The target was a C40 family peptidase from Mycobacteriaceae, and the binder was an 82-residue minibinder.

Target sequence: MSPMGAVSSLGGSGGDGPLSGDLKSRLDQFVSKTAGVVEYAWGAGHDPSHPGISQGTHDGGGYADQCGDYNKQGVDCSGYTRWALAAITGNDVLGASTSQSQYAGGTAVSSPRAADLAFPPSAFSGSGGPHHVQLYIGNGMIAEAPQSGETVRVRPVTPGTVFRRYLSEAAA

Starting binder sequence: DRDRDRDDRDRRDDRDDRRRAAAIARFRRYLRNVPGLSAAAAERYVERFRRFVMSVGDPARALPLFKLLLQTDLFMERRAAQ

Predicted structure:
């Protein structure tokens, strides 16, 4: 049992307390609170000191600008994975990093477990490493901030997805 | 009828404004009960919450999300102090 639940209880009423239980339980709670609610916003989630929701930025006149991401409060794909790992462990493991940096770090694994980062084949459609990242949440499922105009969602793992592990079981 | 339609829209806008204000006040009260959170930090969270609620318009969904955002920061602070 994580000591976070017992120590971080901040007196909120109505069951809105800190994430609690083991790593998987905290991850499920994090996903439940964010899915369908948090918008994708280009460039968001990368404040140097504060993972989680921030103002979107311009993409130089591309699709994100067309969708108005610079007027949104949200996260992009790598901002969501960063926030998730910080929220469930209390450590900003990924920092303000890109999907490419997140792919370059951690340990490659062939058998994923909850909290591993997931990189679907479509993320490698360009050069320079993957342009997308998802969060493996167990049971063959991922959570992601997918693209401008959408909210965080849960989907099945795509065949061919590769995984990077950042958390030891002791980090729980 | 046309005047009633405009009046109905104005009343709906007023209700939405009151719901947003109530959510902001509720979040501010929550923050006052957070041990170790300075008044300045609390007002920064309130301003971020206000902008979010004004942008997406659903205070009921925004409140748990912003508690989660705060709890992430507080968890990190506790870990760093160890």
């Amino acid at each position: 049992m994580s000591p976070m639940g017992a120590v971080s209880s901040l007196g909120g009423s109505g069951g809105d307390g800190p994430l609690s239980g083991d790593l998987k339980s905290r991850l499920d709670q994090f996903v439940s609170k964010t899915a369908g609610v948090v918008e994708y916003a280009w460039g968001a989630g990368h404040d140097p000191s504060h993972p989680g929701i921030s103002q979107g930025t311009h993409d130089g006149g591309g699709y994100a600008d067309q969708c108005g991401d610079y007027n949104k409060q949200g996260v992009d794909c790598s901002g969501y994975t960063r926030w998730a790992l910080a929220a469930i462990t209390g450590n900003d493991v990924l920092g303000a990093s890109t999907s490419q940096s997140q792919y370059a770090g951690g340990t490659a694994v062939s058998s994923p477990r909850a909290a591993d980062l997931a990189f679907p084949p479509s993320a490698f459609s360009g050069s320079g490493g993957p342009h997308h990242v998802q969060l493996y949440i167990g049971n063959g499922m991922i959570a992601e901030a997918p693209q401008s105009g959408e909210t965080v969602r849960v989907r099945p793992v795509t065949p061919g997805t590769v995984f990077r592990r950042y958390l030891s079981e002791a980090a729980a | 009828d046309r005047d009633r339609d405009r009046d109905d829209r104005d009343r709906r806008d007023d209700r939405d404004d009151r719901r947003r204000a109530a959510a902001i006040a509720r979040f501010r009260r929550y923050l006052r009960n957070v041990p170790g959170l300075s008044a300045a930090a609390a007002e920064r969270y309130v301003e971020r919450f206000r902008r979010f609620v004004m942008s997406v318009g659903d205070p009921a969904r925004a409140l748990p999300l912003f508690k989660l955002l705060l709890q992430t920061d507080l968890f990190m602070e506790r870990r760093a102090a160890q």

Every structure, contact and change in binding described here was computed; none was measured in a laboratory.

## Trial 1: positions 35, 74 and 75

Quick pass on p.Pro35Asp/p.Leu74Ser/p.Phe75Leu: the set was predicted to hurt binding badly. In the starting design, binder Pro35 (in a loop) and Leu74 (helix 3) had no steady contact with the target, while Phe75, also on helix 3, lay against target Thr89 and Gly90. With the replacements in place, the model could no longer settle on a reliable placement of the binder. The contacts don't say which replacement was responsible. The starting design remained the best design so far.

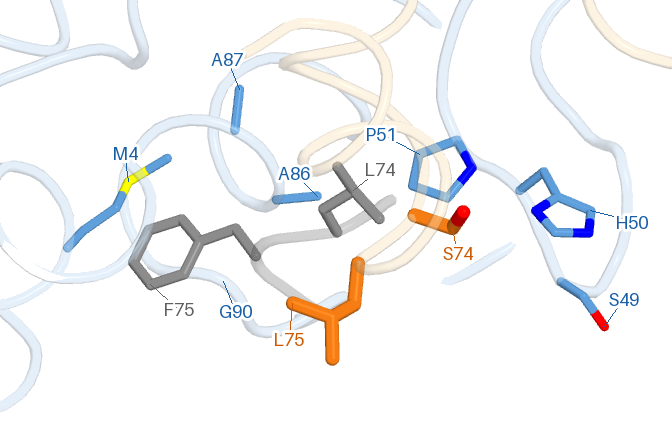
Close-up of p.Phe75Leu and p.Leu74Ser, laid onto the earlier design's pose, with the old side chains in gray, the new ones in orange, and target residues including Pro51, Ala86, Ala87 and Gly90 in blue. Throughout, dashed lines are the polar contacts of just the one model drawn; the text goes by what most predictions agree on, which may be fewer bonds.

## Trial 2: positions 30, 55, 68 and 78

Carrying p.Tyr30Leu/p.Ser55Tyr/p.Leu68Thr/p.Arg78Asp, the binder was predicted to interact far more weakly than the best design so far. Binder Leu68, on helix 3, had packed against target Leu19, Phe30, Lys33 and Trp83. Ser55 (helix 2) had made only a marginal contact with target Asn71, and Tyr30 and Arg78 had none that lasted. The variant's placement was not trustworthy. One likely contributor was Thr68, which is smaller and more polar than the leucine it replaced in a largely greasy spot. None of the four was kept.

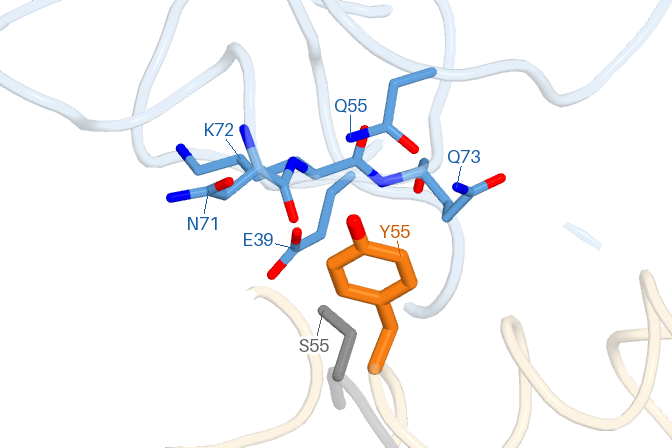
Close-up of p.Ser55Tyr, laid onto the earlier design's pose, with target residues Glu39, Gln55, Asn71, Lys72 and Gln73.

## Trial 3: positions 68, 71 and 72

For p.Leu68Met/p.Gln71Trp/p.Thr72Phe, all on helix 3, the model expected binding to fall, though less steeply than in the first two trials. Met68 kept all four of leucine's target neighbours, and Trp71 added target Val7 and Gly17 to glutamine's contact with Pro18. Thr72 had hydrogen-bonded to target Trp83 and packed against Trp83, Ala86 and Ala87. Phe72 kept the two alanines and gained His50 and Pro51, but lost Trp83 altogether. The loss of that hydrogen bond, which a phenylalanine side chain cannot make, may have outweighed the added surface. The starting design still stood.

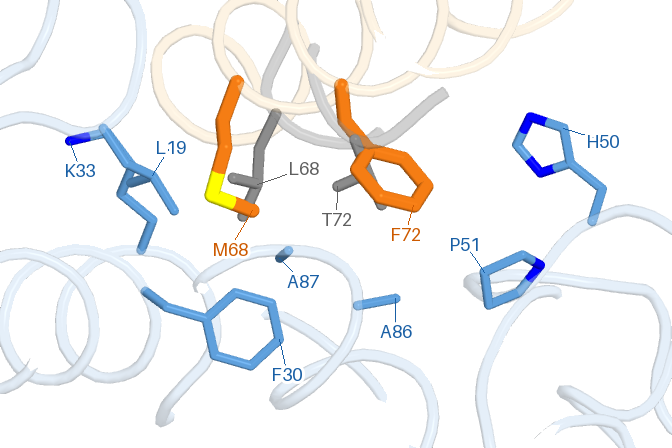
Close-up of p.Leu68Met and p.Thr72Phe, with target residues Leu19, Phe30, Lys33, His50, Pro51, Ala86 and Ala87.

## Trial 4: positions 55, 66 and 78

Flag on p.Ser55Ala/p.Phe66Tyr/p.Arg78Phe: a possible large loss of affinity, by the model's estimate. Binder Phe66, on helix 3, had rested against target Ile53; Ser55 had only grazed Asn71, and Arg78 had touched nothing steadily. No dependable pose came out for the variant. Since these positions contributed little at the interface, the contacts don't explain so large a drop. All three replacements were dropped.

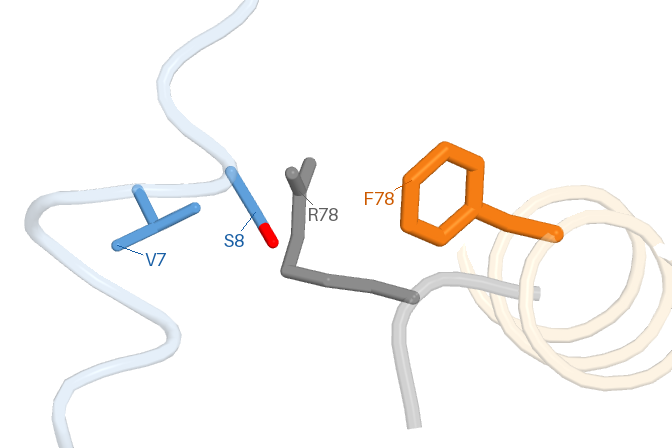
Close-up of p.Arg78Phe, laid onto the earlier design's pose, with target residues Val7 and Ser8.

## Trial 5: positions 64, 68 and 69

The p.Pro64Gln/p.Leu68Ile/p.Leu69Met substitution was predicted to enhance affinity for the target. Ile68 kept target Lys33 and Trp83 but let go of Leu19 and Phe30. Met69 held Gly52 and Trp83, as leucine had, and added Ile53. Residue 64 stayed at the margin, trading a slight contact with Asp16 for one with Val37.

The binder also shifted. Ser55 now hydrogen-bonded to target Gln55 and Gln73, and Val56 packed against Gln73, while Arg48 lost its hydrogen bond to the backbone of Ile53. Methionine's long, flexible, nonpolar side chain may have suited the spot beside Ile53 and Trp83, but the three replacements were not tested apart. All three were carried forward in the new best design so far.

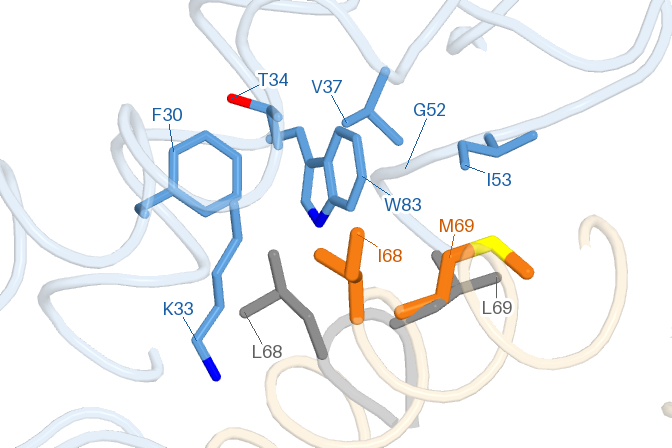
Close-up of p.Leu68Ile and p.Leu69Met, with target residues Phe30, Lys33, Thr34, Val37, Gly52, Ile53 and Trp83.

## Trial 6: positions 68, 69 and 75

Quick pass on p.Ile68Val/p.Met69Phe/p.Phe75Ser: the set was predicted to be strongly harmful. After the shift in trial 5, binder Phe75 reached target Ala87, Ile88, Thr89 and Gly90, a wider patch than before. The model lost confidence in where the variant sat. Serine is small and polar, so it probably could not fill the space that phenylalanine had occupied, though the other two replacements may have contributed. The trial 5 design was retained.

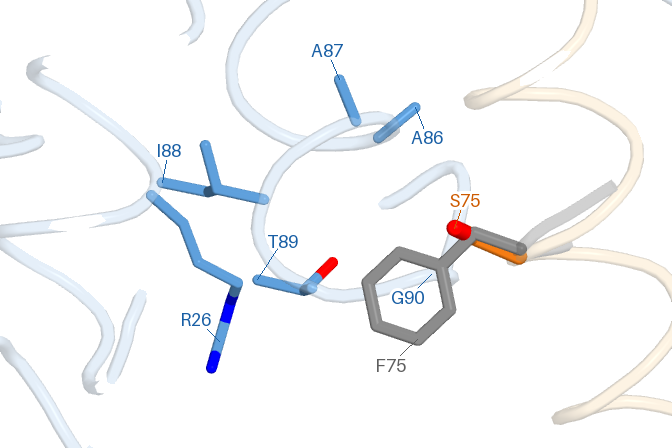
Close-up of p.Phe75Ser, with target residues Arg26, Ala86, Ala87, Ile88, Thr89 and Gly90.

## Trial 7: positions 30, 69 and 75

Carrying p.Tyr30Arg/p.Met69Ile/p.Phe75Leu, the binder was predicted to form a much weaker interaction than the best design so far. Arg30, on helix 1, picked up target Leu10, where tyrosine had touched nothing steadily. Ile69 kept Ile53 but lost Gly52 and Trp83, and Leu75 kept only Gly90. The pose moved as well. The shrunken contacts at 69 and 75 fit the result, but the shift makes it hard to separate cause from consequence. No replacement was adopted.

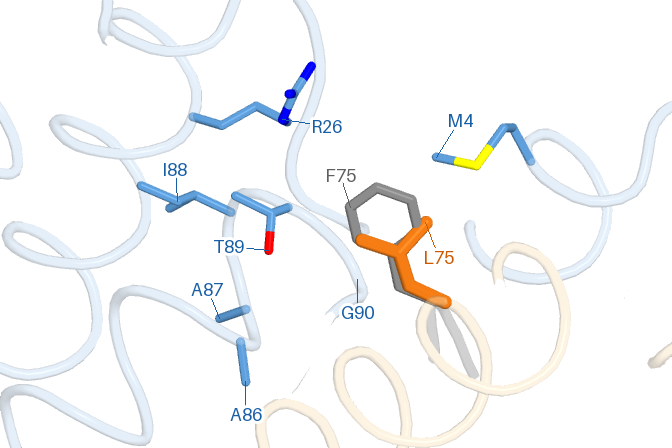
Close-up of p.Phe75Leu, with target residues Met4, Arg26, Ala86, Ala87, Ile88, Thr89 and Gly90.

## Trial 8: positions 68, 69 and 75

For p.Ile68His/p.Met69Leu/p.Phe75Ser, the model expected binding to fall sharply. Leu69 was the residue of the starting design, so it was a less likely culprit than its partners. His68 replaced a greasy side chain beside target Lys33 and Trp83, and Ser75 replaced the large ring near Ala87 to Gly90. The variant had no reliable pose. Polar side chains in two nonpolar contacts probably cost binding. The best design so far was unchanged.

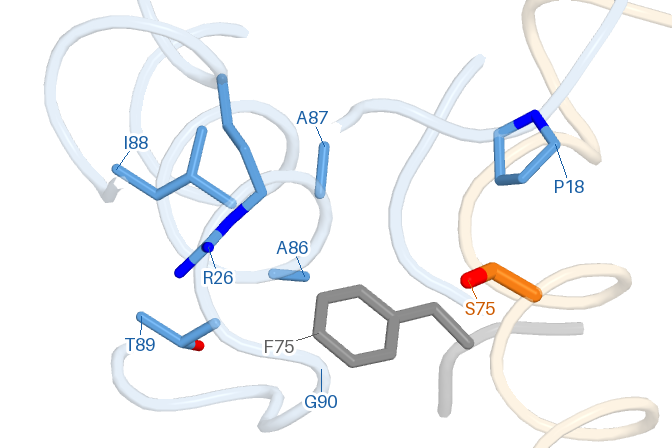
Close-up of p.Phe75Ser, laid onto the earlier design's pose, with target residues Pro18, Arg26, Ala86, Ala87, Ile88, Thr89 and Gly90.

## Trial 9: positions 61, 67, 68 and 71

Flag on p.Arg61Lys/p.Lys67Tyr/p.Ile68Asn/p.Gln71Leu: a possible severe loss of affinity, as modelled. All four positions lie on helix 3. Arg61 had hydrogen-bonded to the backbone of target Val37, and Ile68 had packed against Lys33 and Trp83; Lys67 and Gln71 had no steady partner. Again the binder could not be placed with confidence. Asn68, polar where isoleucine was greasy, is a plausible contributor, but nothing isolates it. The replacements went no further.

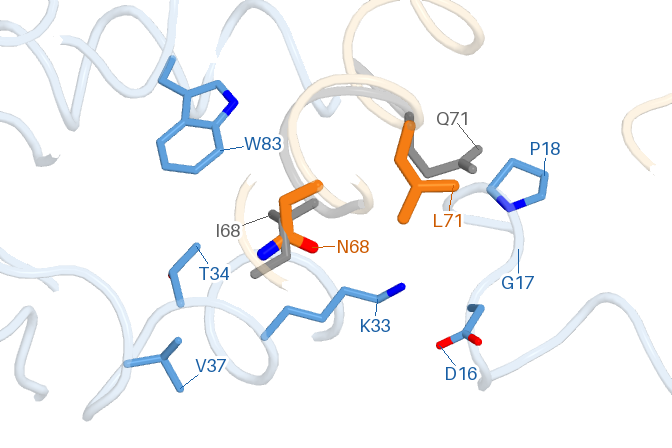
Close-up of p.Ile68Asn and p.Gln71Leu, laid onto the earlier design's pose, with target residues Asp16, Gly17, Pro18, Lys33, Thr34, Val37 and Trp83.

## Trial 10: positions 30, 68, 71 and 76

The p.Tyr30Arg/p.Ile68Arg/p.Gln71Leu/p.Met76Asp substitution was predicted to reduce affinity for the target severely. Binder Met76, near the end of helix 3, had packed against target Pro51, Gly90 and Asp92. The variant's pose was unreliable. Both contact positions received a charge like that of a target neighbour: Arg68 near Lys33, and Asp76 near Asp92. Repulsion between like charges may have contributed. The trial 5 design remained in place.

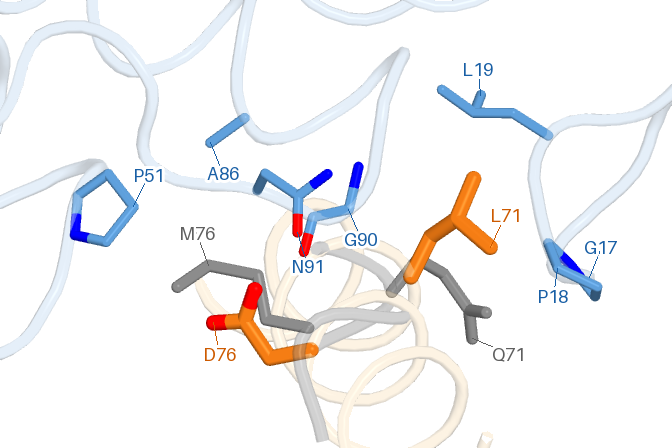
Close-up of p.Met76Asp and p.Gln71Leu, laid onto the earlier design's pose, with target residues Gly17, Pro18, Leu19, Pro51, Ala86, Gly90 and Asn91.

## Trial 11: positions 68, 73 and 79

Quick pass on p.Ile68Phe/p.Asp73Glu/p.Arg79Phe: the set was predicted to hurt binding badly, even though two positions gained contact. Phe68 reached target Leu19, Phe30 and Ala87 as well as Lys33 and Trp83, and Glu73 settled against His50, which aspartate had hardly met. Arg79, however, had hydrogen-bonded to the backbone of Thr89 and packed against Gly90, and Phe79 did neither. Phenylalanine's side chain cannot hydrogen-bond, which may have mattered. The pose also shifted, and Ser55 lost its hydrogen bonds to Gln55 and Gln73. Nothing was carried forward.

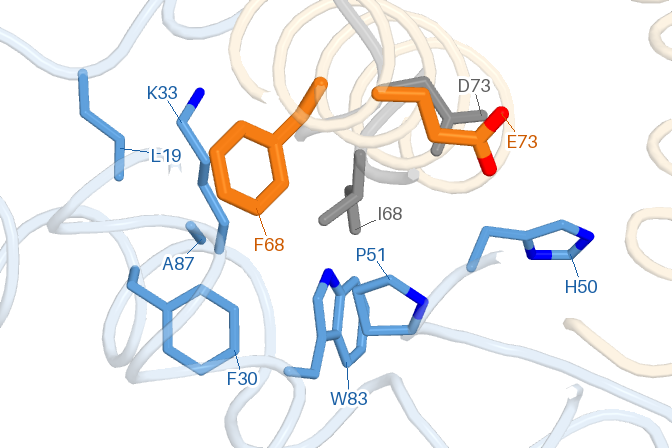
Close-up of p.Ile68Phe and p.Asp73Glu, with target residues Leu19, Phe30, Lys33, His50, Pro51, Trp83 and Ala87.

## Trial 12: positions 30, 72 and 73

Carrying p.Tyr30Phe/p.Thr72Glu/p.Asp73Ile, the binder was predicted to interact far more weakly than the best design so far. Thr72 still hydrogen-bonded to target Trp83 and lay against Trp83, Ala86 and Ala87, whereas Asp73 had only a slight contact with His50. The model found no placement it could trust. A negative charge at 72, set among nonpolar neighbours, was probably unwelcome. The three replacements were set aside.

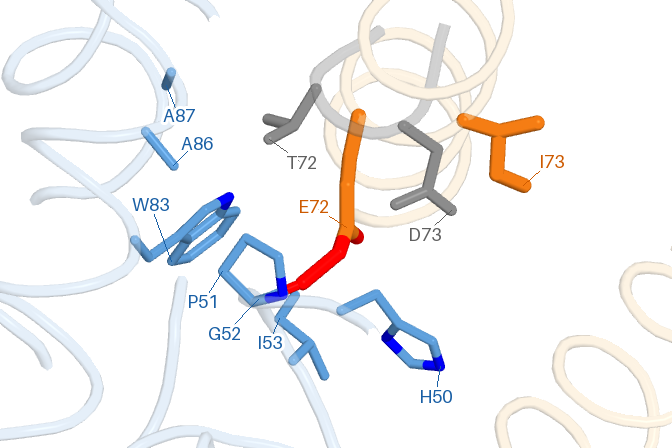
Close-up of p.Thr72Glu and p.Asp73Ile, with target residues His50, Pro51, Gly52, Ile53, Trp83, Ala86 and Ala87.

## Trial 13: positions 69, 71, 76 and 79

For p.Met69Gln/p.Gln71Met/p.Met76Asn/p.Arg79Asn, the model expected a steep fall in binding. There were gains: Gln69 hydrogen-bonded to the backbone of target Pro51 and Ile53, and Met71 packed against Pro18, Leu19 and Lys33. Yet Asn76 kept only Gly90, Asn79 kept nothing steady, and the unchanged Phe75 swapped Thr89 and Gly90 for Leu19. Asparagine is shorter than methionine or arginine, which may explain the lost contacts at this end of helix 3. The best design so far did not change.

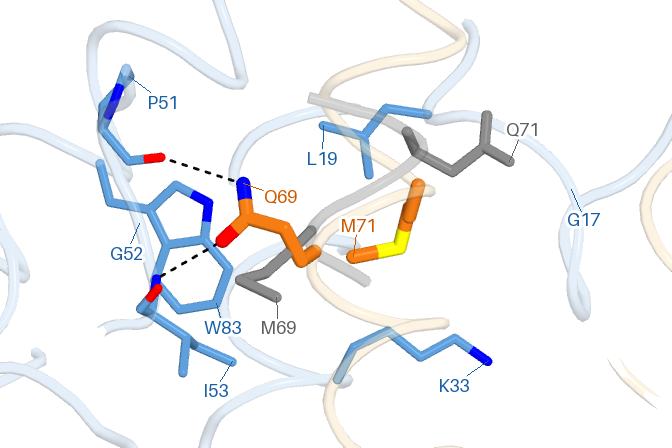
Close-up of p.Met69Gln and p.Gln71Met, with target residues Gly17, Leu19, Lys33, Pro51, Gly52, Ile53 and Trp83.

## Trial 14: positions 30, 61, 69 and 71

Flag on p.Tyr30Phe/p.Arg61Glu/p.Met69Lys/p.Gln71Thr: a possible large loss of affinity, according to the model. Met69 had packed against target Gly52, Ile53 and Trp83, and Arg61 had hydrogen-bonded to the backbone of Val37. The predicted placement was too uncertain to read. Lys69 put a charge where a nonpolar side chain had sat, a likely cost, though Glu61 also reversed a charge. The design from trial 5 was kept.

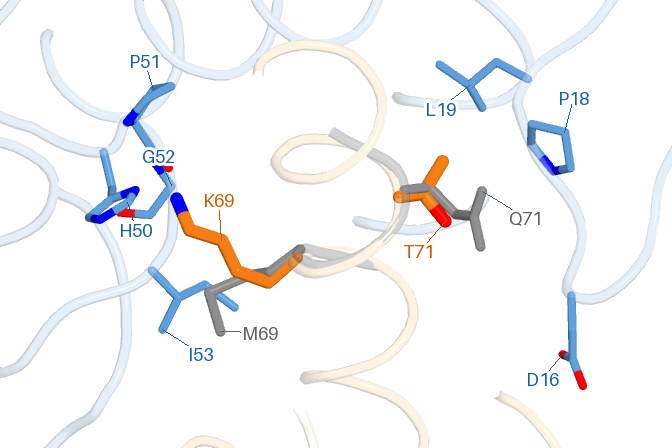
Close-up of p.Met69Lys and p.Gln71Thr, laid onto the earlier design's pose, with target residues Asp16, Pro18, Leu19, His50, Pro51, Gly52 and Ile53.

## Trial 15: positions 69, 71, 73 and 76

The p.Met69Val/p.Gln71Trp/p.Asp73Leu/p.Met76Thr substitution was predicted to reduce affinity for the target by a wide margin. Two methionines were lost at once, one facing target Gly52, Ile53 and Trp83, the other facing Pro51, Gly90 and Asp92. No pose could be relied on. Valine and threonine are both shorter than methionine and may have left those surfaces poorly covered. None of these replacements was retained.

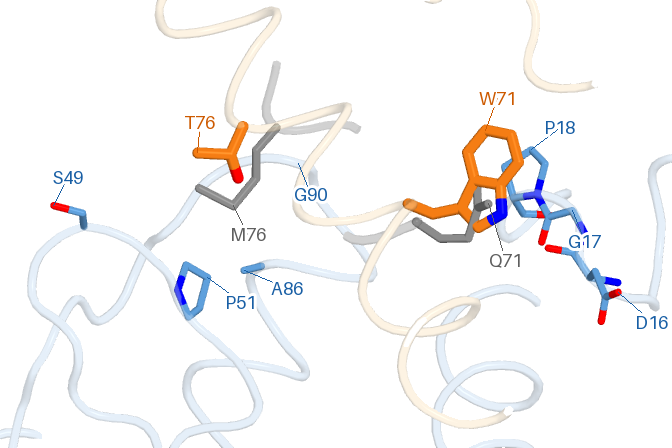
Close-up of p.Met76Thr and p.Gln71Trp, laid onto the earlier design's pose, with target residues Asp16, Gly17, Pro18, Ser49, Pro51, Ala86 and Gly90.

## Trial 16: positions 61, 69 and 76

Quick pass on p.Arg61His/p.Met69Trp/p.Met76Tyr: the set was predicted to be strongly harmful. Tyr76 kept all of methionine's target neighbours and added Ala86 and Asn91. Trp69 gained a hydrogen bond to the backbone of Pro51 but lost Trp83. His61 only brushed Val37, without arginine's hydrogen bond to its backbone. That loss may have contributed, but the contacts as a whole don't account for so large a fall. The best design so far carried on unchanged.

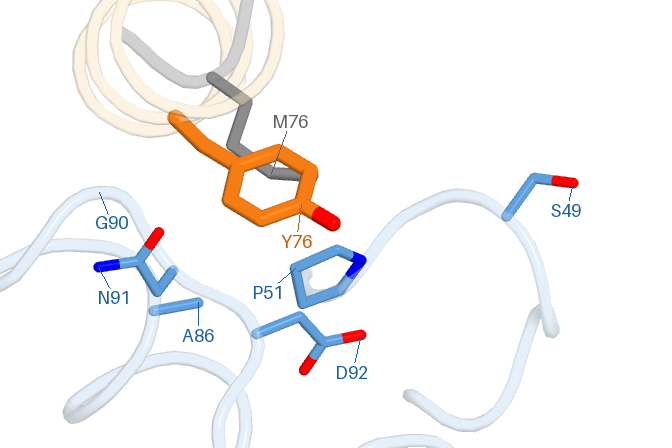
Close-up of p.Met76Tyr, with target residues Ser49, Pro51, Ala86, Gly90, Asn91 and Asp92.

## Trial 17: positions 27, 55, 67 and 75

Carrying p.Phe27Leu/p.Ser55Ala/p.Lys67Leu/p.Phe75Leu, the binder was predicted to form a stronger interaction than the best design so far. Residues 27 (helix 1) and 67 (helix 3) had no steady target contact before or after. Ala55 gave up serine's hydrogen bonds to target Gln55 and Gln73 but still packed against Gln73. Leu75 kept Thr89 and Gly90, lost Ala87 and Ile88, and gained Arg26. The contacts don't clearly explain the gain, and no single replacement can be credited. All four were carried forward.

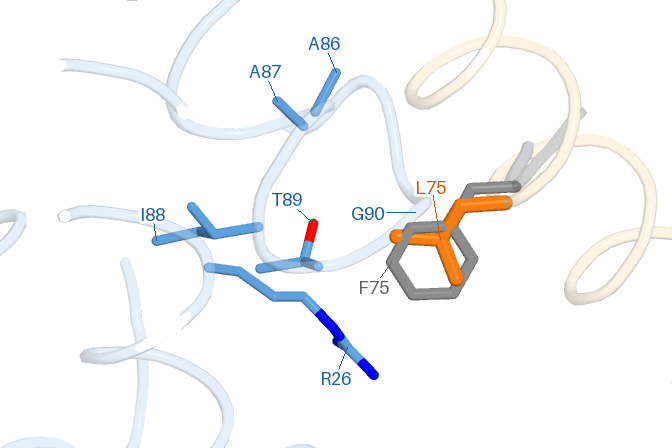
Close-up of p.Phe75Leu, with target residues Arg26, Ala86, Ala87, Ile88, Thr89 and Gly90.

## The final design

The trial 17 design was the overall best, and it was predicted to bind better than the starting design. It combined the replacements of trials 5 and 17.

Final binder sequence: DRDRDRDDRDRRDDRDDRRRAAAIARLRRYLRNVPGLSAAAAERYVERFRRFVMAVGDPARALQLFLIMLQTDLLMERRAAQ

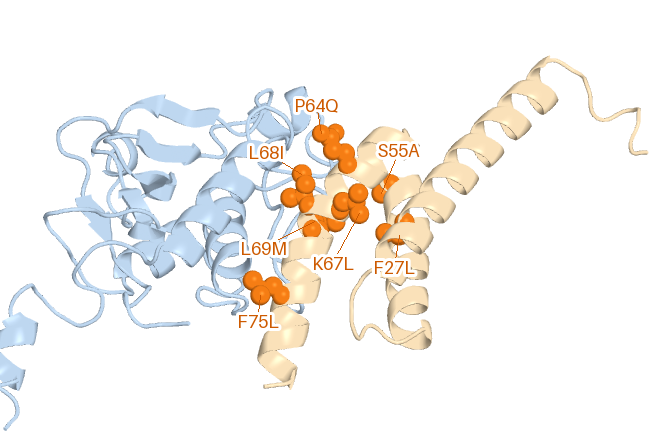
The whole final complex, with the target in pale blue, the binder in pale orange, and the side chains that differ from the start as orange spheres.

## What this target wants from a binder

The predictions favor a binder whose helix 3 carries most of the interface, with helix 2 adding contacts to target Ile53 and Gln73.

Positions 68 and 69 want nonpolar side chains against target Trp83, with Lys33 beside the first and Gly52 and Ile53 beside the second. Isoleucine at 68 and methionine at 69 were in the best design. Every set that put a polar or charged residue at either position fared far worse, but so did sets with Val68, Phe68, Ile69 or Trp69, so greasiness alone was not enough.

Position 72 favors threonine, which is small enough to sit by Ala86 and Ala87 and able to hydrogen-bond to Trp83. Arginine is favored at 61 and 79, where it hydrogen-bonds to the backbone of Val37 and Thr89; no set that replaced either one did well. Methionine is favored at 76, against Pro51 and Gly90.

Position 75 wants a nonpolar side chain near Thr89 and Gly90. Both sets with serine there failed in the model. Leucine appeared in two poor sets and in the best design, so its effect seems to depend on what surrounds it.

The predictions advise against charges or small polar groups in the nonpolar contacts, and against giving up the arginine hydrogen bonds for extra surface. They also warn against counting contacts: trials 11 and 16 gained several and still fell far behind. Because replacements were always tested in groups, each of these preferences remains an inference about a position, not a proven rule.